Substitutions in a nanobody against a DUF5678 domain-containing protein

The target was a DUF5678 domain-containing protein from the Patescibacteria group, and the sequence used may be just one domain of it.

Target sequence: MKTSHLSSEQQTLLNNWEKYRGAIVMIVGSKIFATKKAAKVPELVKQIEEKFKRRPLITFIPKEGTLILIG

Starting nanobody (VHH), 124 residues: QVQLVESGGGLVQAGGSLRLSCAASRRIFRRYSTAWFRQAPGKEREFVAKITVFDDITTYGDSVKGRFTISRDNAEYLVYLQMDSLKPEDTAVYYCAAGPFPVDSTKPEDYDYWGQGTQVTVSS

Predicted starting complex, target first:
């Protein structure tokens, strides 16, 4: 695990994740998109990829407990 | 092509109320989140409120919290800004904006679509 060398998206996630408990977050650079509606994730990812020209980091934030990064 | 149109601006006395409407095309309304910005003479465009398209999550600028309410009308494809307890400092041109924007963004450059603006003037 490369916890000492985090991507921009991973750092953004660690700094902000608690506000998004129960949501799916999609992150590009420092920009966070979120929804609690899993069925809307593919459309949001498409919008993000079209706007920012790259795939976001996508993860679910549990309602309770802590976030675990998988690298 | 005009994709967002604001309406409902006007002159109102301090302490009064006004409701702004943002009419969006069906395509924009159903796909994109919406925000309101405002710009007073000689000032930069200021974030007022936003509402997310899928989750109806609302966020407010500090200067309007508790006084303004943003909402969506799915039947009419309208986003409203209800403005209560208006102050002379609320005098500005109010703009509706839309797009795929970050949940935490309050910056105008993050918004892809803009209306022409509607004037709100609050007198003493």
């Amino acid at each position: 695990m490369k916890t000492s060398h985090l991507s921009s998206e991973q750092q953004t996630l660690l700094n902000n994740w608690e506000k998004y408990r129960g949501a799916i977050v999609m992150i590009v650079g420092s920009k966070i998109f979120a929804t609690k509606k899993a069925a809307k994730v593919p459309e949001l990812v498409k919008q993000i990829e079209e706007k920012f020209k790259r795939r976001p980091l996508i993860t679910f934030i549990p309602k309770e407990g802590t976030l675990i990064l998988i690298g | 092509q005009v994709q967002l149109v604001e309406s409902g601006g006007g002159l109102v006395q301090a302490g009064g109320s006004l409701r702004l409407s943002c009419a969006a095309s069906r395509r924009i309304f159903r796909r994109y989140s919406t925000a309101w910005f405002r710009q007073a003479p000689g000032k930069e465009r200021e974030f007022v409120a936003k509402i997310t398209v899928f989750d109806d999550i609302t966020t407010y600028g500090d200067s309007v919290k508790g006084r303004f309410t943003i909402s969506r009308d799915n039947a009419e494809y309208l986003v409203y800004l209800q403005m209560d307890s208006l102050k002379p400092e609320d005098t500005a041109v109010y703009y509706c904006a839309a797009g795929p924007f970050p949940v935490d963004s309050t910056k105008p450059e993050d918004y892809d679509y803009w209306g022409q603006g509607t004037q709100v003037t609050v007198s003493s």

Numbering ran sequentially along each chain, with no antibody scheme applied. The site on the target was rich in lysine and took in a strand (K31 to T35), the following loop (K36, K37) and helical residues (K19, Y20, K40, E43, L44, Q47, K51). All structures and outcomes here were computed, and none came from a binding measurement. Each mutant was made from, and compared with, the best design so far, initially the starting nanobody.

P to E at position 100 in CDR3 was predicted to be a large regression. The proline had packed against the target's Q47 and hydrogen-bonded to K51 through its backbone. The mutant had no reliable binding pose. Glutamate might seem suited to a nearby lysine, but the ring's shape and stiffness probably mattered more.

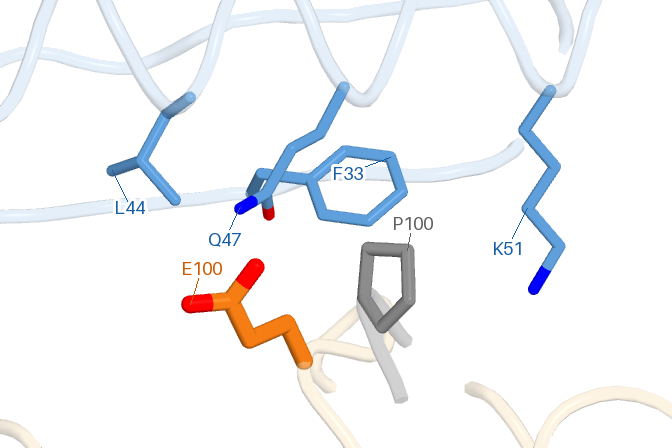
P to E at position 100 near the target's F33, L44, Q47 and K51, with the old side chain gray, the new one orange and target residues blue. The close-ups each come from a single predicted structure, whose polar contacts are dashed; only those that persist from model to model count as bonds in the text.

With F to H at position 54 (CDR2) and D to L at position 112 (CDR3), the modelled complex seemed far more loosely bound. F54 had rested on the target's K40, E43 and L44, while D112 had formed a salt bridge with its K51. No dependable pose emerged. Histidine is less hydrophobic and leucine cannot pair with a charge, so either could have been responsible.

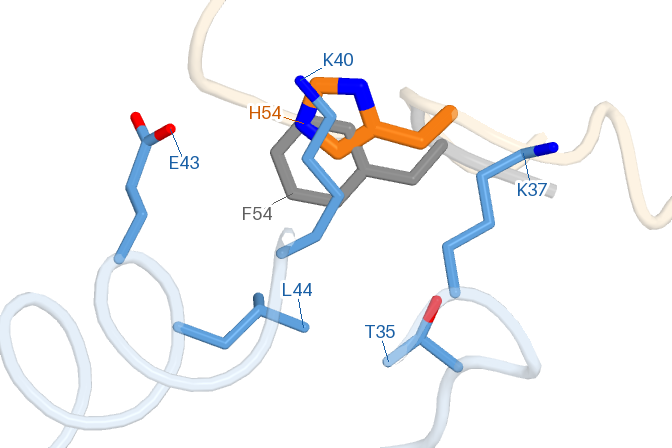
F to H at position 54, overlaid on the earlier design's pose, with the target's K40, E43 and L44.

Introducing D to G at position 55 (CDR2) and P to W at position 100 sharply lowered predicted binding. D55 had packed on the target's T35 and hydrogen-bonded to it and to the K36 backbone. The mutant could not be placed with confidence. Glycine removed that polar side chain, and tryptophan put a bulky group where proline had met the target's Q47; their effects could not be separated.

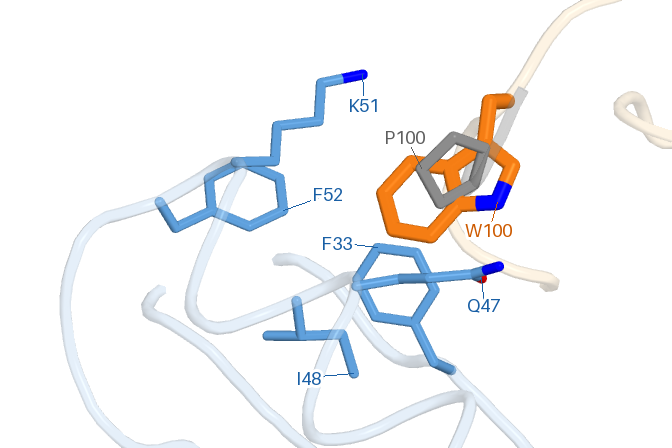
P to W at position 100 beside the target's F33, Q47, K51 and F52.

D to L at position 55, with V to W at position 103 (CDR3), weakened predicted binding. V103 had packed on the target's Y20, F33 and A34 and made a backbone-to-backbone hydrogen bond with I32. The new pose was uncertain. Tryptophan may have crowded this approach to the strand, while leucine had no side-chain oxygen to offer the target's T35.

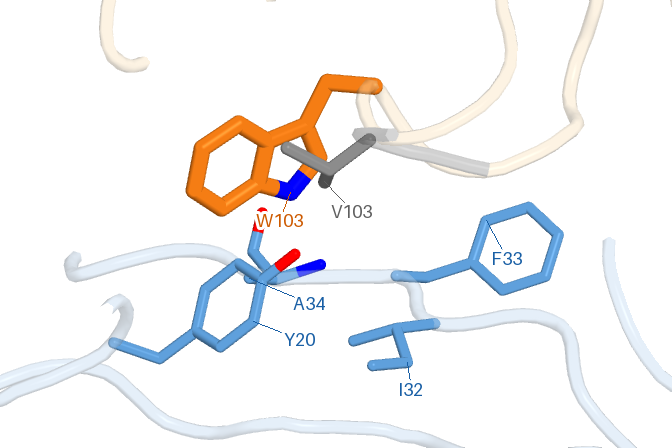
V to W at position 103, overlaid on the earlier design's pose, with the target's Y20, I32, F33 and A34.

P to Y at position 102 in CDR3 came out as a computed step backward. P102 had lain against the target's K31 and F33, and the tyrosine mutant found no convincing pose. An aromatic ring can stack on phenylalanine, but this spot appeared to suit a compact residue that restrained the loop.

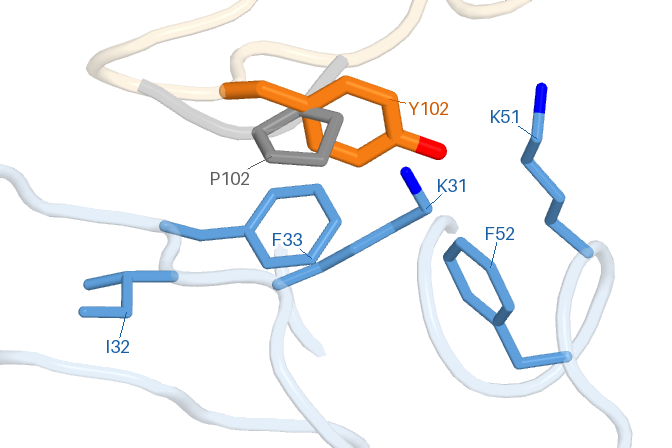
P to Y at position 102 near the target's K31, F33 and K51.

With R to S at position 31 (CDR1) and F to L at position 101 (CDR3), the modelled complex seemed more tightly bound. Serine replaced arginine's salt bridge to the target's E43 with a hydrogen bond and kept the backbone bond to Q47. L101, like the phenylalanine, only grazed the target's F33. The binder's P100 and D112 gained packing on K51, while hydrogen bonds from D55 to the target's K36 and from P100 to its K51 were lost. These mixed changes singled out neither substitution, and both were carried forward.

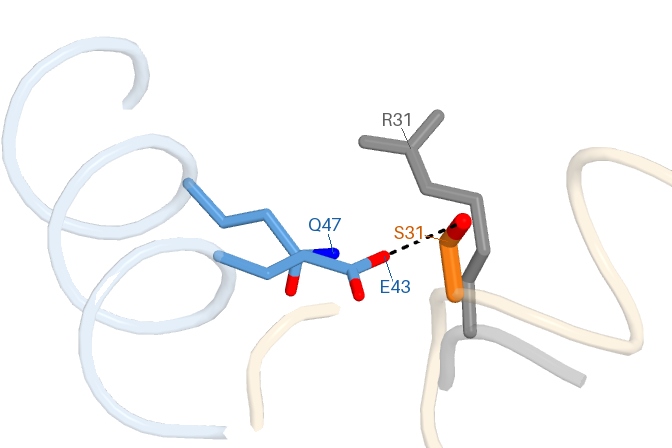
R to S at position 31 with the target's E43 and Q47.

Introducing D to Y at position 110 in CDR3 greatly reduced predicted binding. D110 had linked two target lysines, through a salt bridge to K31 and a backbone hydrogen bond to K51. No trustworthy pose remained. Losing a negative charge beside these lysines was a likely cause, though the added bulk may have contributed.

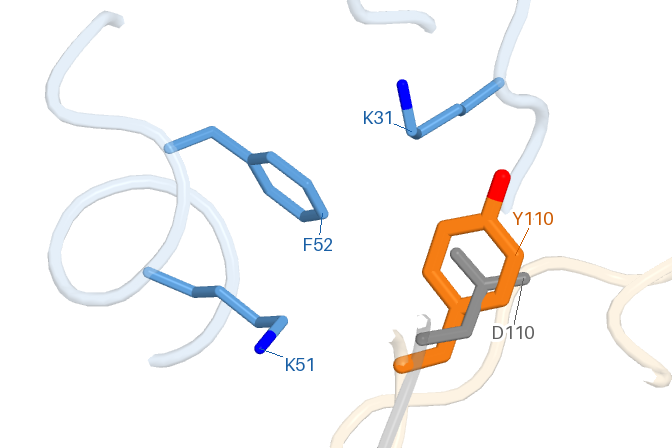
D to Y at position 110 beside the target's K31, K51 and F52.

D to E at position 55, with P to E at position 102, weakened predicted binding severely. D55 had packed on and hydrogen-bonded to the target's T35, and P102 had rested on its K31 and F33. The mutant's placement was unresolved. Extra negative charge was evidently not enough on this lysine-rich surface, perhaps because one substitution lengthened a polar contact and the other removed a packing ring.

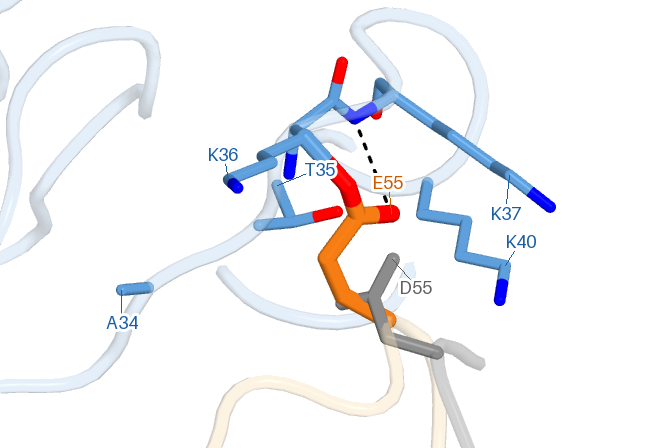
D to E at position 55 near the target's T35, K36 and K37.

S to R at position 31, with T to M at position 34, both in CDR1, was a predicted regression. The restored arginine formed salt bridges with the target's E43 and E50, where serine had hydrogen-bonded to E43, and the backbone bond to Q47 persisted. Neither residue at position 34 touched the target consistently. The contacts did not explain the decline; methionine may have disturbed the nanobody's own packing.

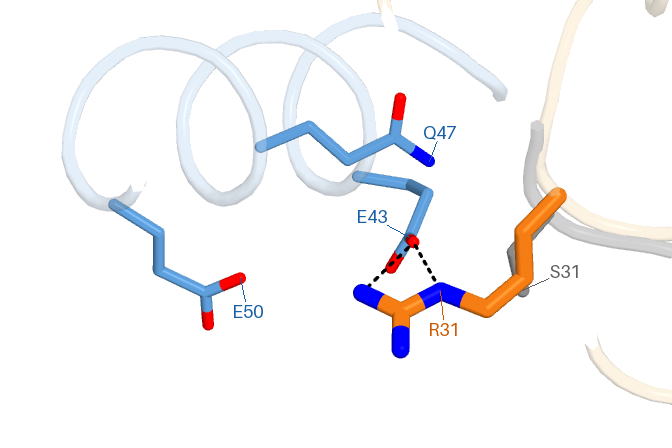
S to R at position 31 with the target's E43, Q47 and E50.

With R to D at position 30 (CDR1) and E to I at position 109 (CDR3), the computed complex seemed much more loosely bound. R30 had only brushed the target's E43, and E109 its K51, yet no reliable pose was found. Each had been near an opposite charge, so reversing one and neutralizing the other may have cost longer-range attraction.

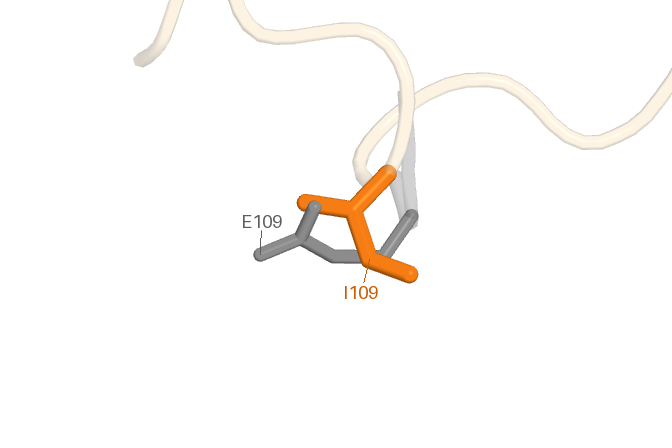
E to I at position 109, with no target residue near enough to be drawn.

Introducing Y to N at position 32 in CDR1 lowered predicted binding substantially. The tyrosine had packed against the target's Q47, and the mutant lacked a well-defined pose. Asparagine can hydrogen-bond to glutamine, but it was probably too small to replace the ring's broad surface.

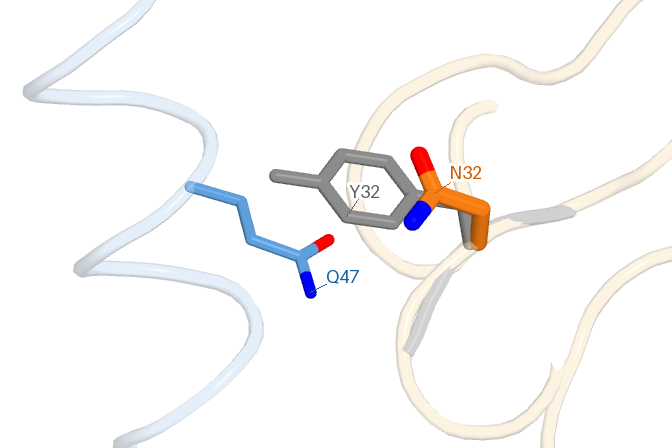
Y to N at position 32, overlaid on the earlier design's pose, with the target's Q47.

D to Y at position 55 greatly weakened predicted binding. The aspartate had packed on and hydrogen-bonded to the target's T35, whereas tyrosine gave no credible pose. Its hydroxyl lies much farther from the backbone, which suggested that this spot needed a polar group at aspartate's short reach.

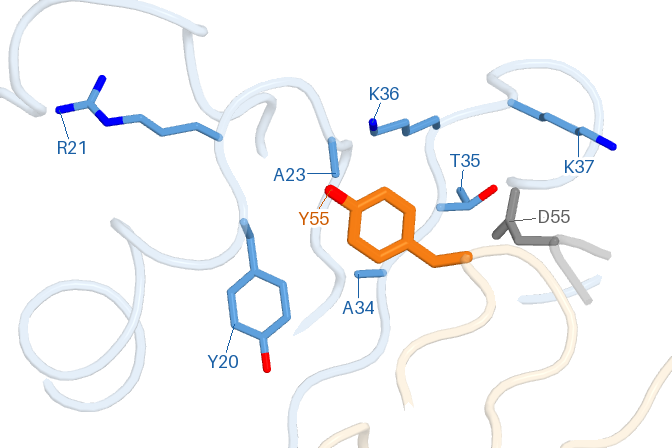
D to Y at position 55 among the target's Y20, A34, T35, K36 and K37.

S to E at position 31, with D to Q at position 112, was a large computed setback. S31 had hydrogen-bonded to the target's E43 and Q47, and D112 had packed on its K51 and formed a salt bridge there. The mutant could not be positioned reliably. Glutamate may have been repelled by the target's E43, and glutamine gave up the charge pairing; either might have sufficed.

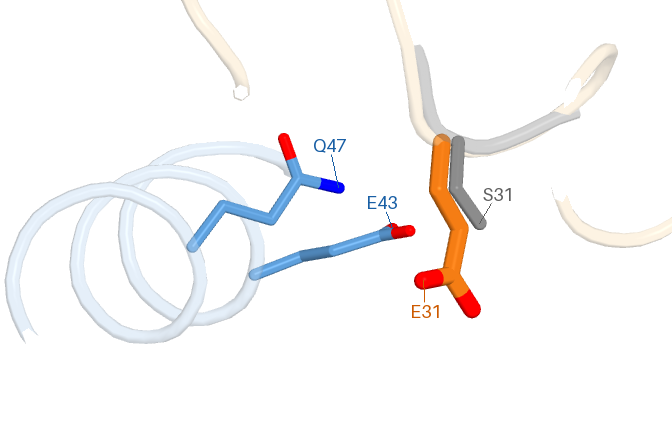
S to E at position 31, overlaid on the earlier design's pose, with the target's E43 and Q47.

With Y to R at position 111 in CDR3, the modelled complex seemed far less tightly bound. Y111 had made only glancing contact with the target's K51, too little to explain why the pose became uncertain. Arginine may have repelled that lysine, or the tyrosine may have been supporting the loop.

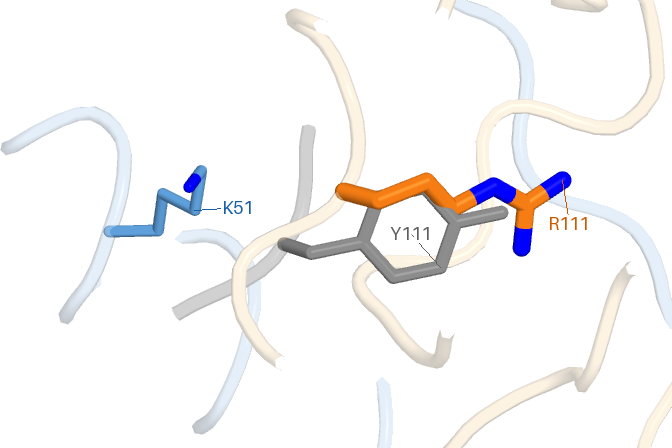
Y to R at position 111 beside the target's K51.

Introducing L to A at position 101 raised predicted binding. Both side chains barely reached the target's F33. The binder's D55 regained its hydrogen bond to the K36 backbone, while V103 lost packing on the target's F33 and A34, and D112 lost packing on its K51. The contacts gave no clear explanation, though a smaller side chain may have let CDR3 settle more easily. The alanine was carried forward.

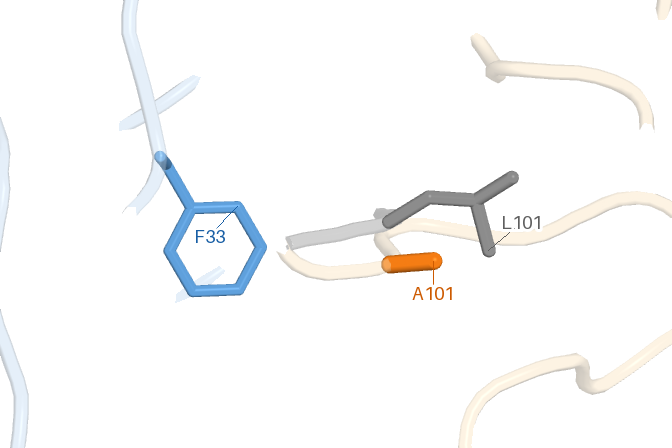
L to A at position 101 with the target's F33.

S to Y at position 31, with P to F at position 102, weakened predicted binding by a wide margin. By then S31 held only its backbone bond to the target's Q47, while P102 still packed on K31 and F33. No convincing pose resulted. The outcome echoed the earlier tyrosine at position 102, but the added bulk at position 31 could also have contributed.

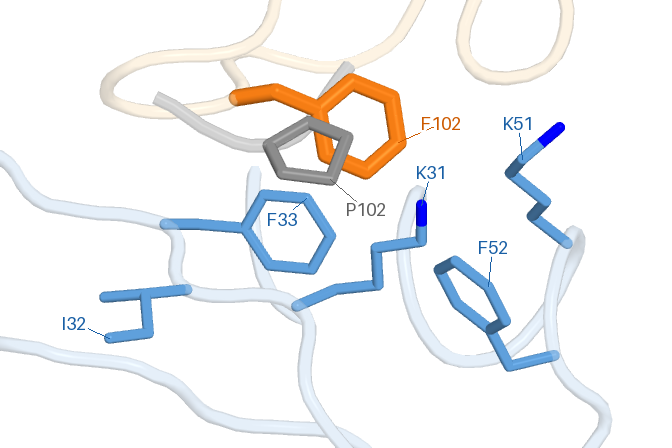
P to F at position 102 near the target's K31, F33 and K51.

A to V at position 101, with D to Y at position 104 (CDR3), was a predicted improvement. In the best design so far, D104 had formed a salt bridge with the target's K19 and a hydrogen bond with Y20. Tyrosine packed on both instead, plausibly because its ring suited a lysine's hydrocarbon stem and an aromatic neighbor. V101 still only skimmed the target's F33. The binder's P100 recovered its backbone bond to K51, and V103 lost packing on I32. Neither substitution was tested alone, and both were kept.

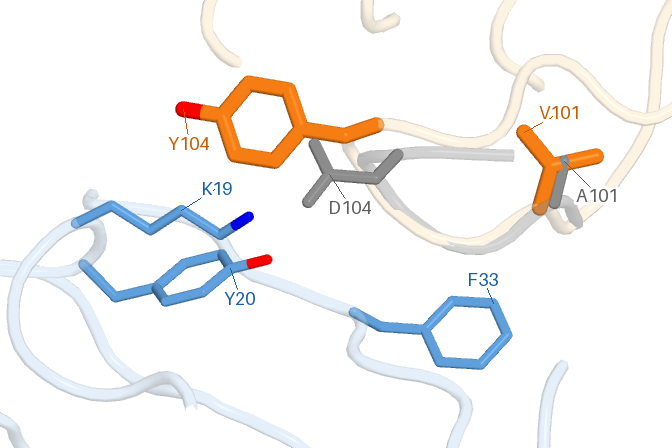
D to Y at position 104 and A to V at position 101, with the target's K19, Y20 and F33.

With D to E at position 55, the modelled complex seemed far more loosely bound. Glutamate kept the packing on the target's T35 and the hydrogen bonds to T35 and the K36 backbone, and the binder's V103 even gained packing on F33. The contacts therefore did not account for the drop. The longer, more flexible side chain may have made the same bonds less favorably.

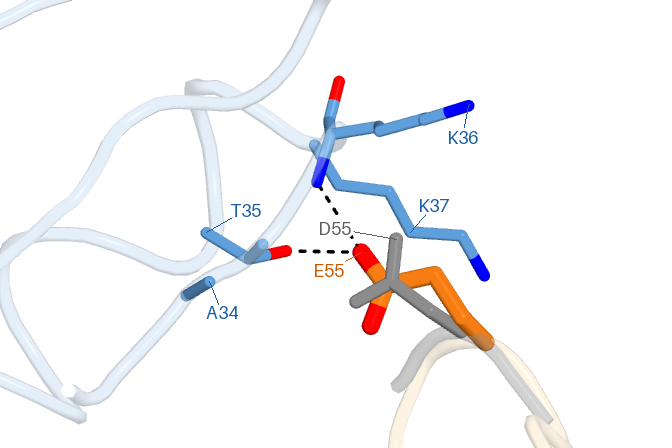
D to E at position 55 with the target's A34, T35, K36 and K37.

The best design overall differed from the start by R to S at position 31, F to V at position 101 and D to Y at position 104. It was predicted to bind far better than the starting nanobody, with moderate confidence in the modelled interface.

Final sequence: QVQLVESGGGLVQAGGSLRLSCAASRRIFRSYSTAWFRQAPGKEREFVAKITVFDDITTYGDSVKGRFTISRDNAEYLVYLQMDSLKPEDTAVYYCAAGPVPVYSTKPEDYDYWGQGTQVTVSS

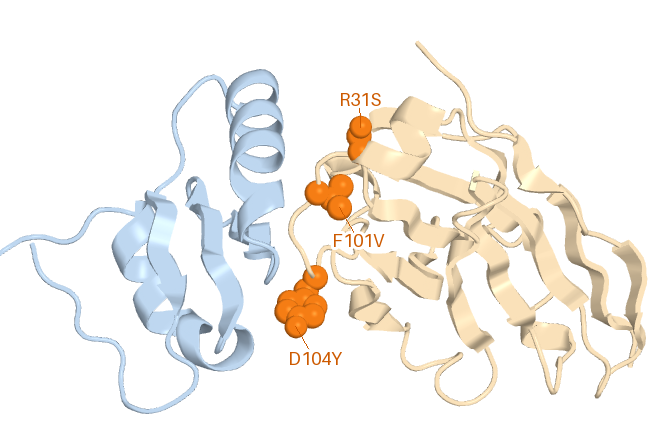
The whole final complex, with the target pale blue, the binder pale orange and side chains that differ from the start as orange spheres.

Overall, the predictions favored a CDR3 with compact residues against the target. The binder's P100 met Q47 and K51, P102 met K31 and F33, and V103 packed on Y20 and A34 while bonding to the I32 backbone. They also favored acids at binder positions 110 and 112, paired with the target's K31 and K51. In the other loops, the binder's Y32 supplied a ring against Q47, F54 a hydrophobic surface against K40 and L44, and D55 a short acid at T35 and K36. The best design also had serine at position 31, a small hydrophobic residue at 101, and tyrosine at 104 against the target's K19 and Y20. Support for positions 31, 54, 103, 104 and 112 came only from paired substitutions.

The predictions argued against replacing either proline, lengthening or otherwise changing D55, shrinking Y32, removing the acids facing the target's K31 and K51, or putting a positive charge at binder position 111. Extra salt bridges alone did not ensure better predicted binding.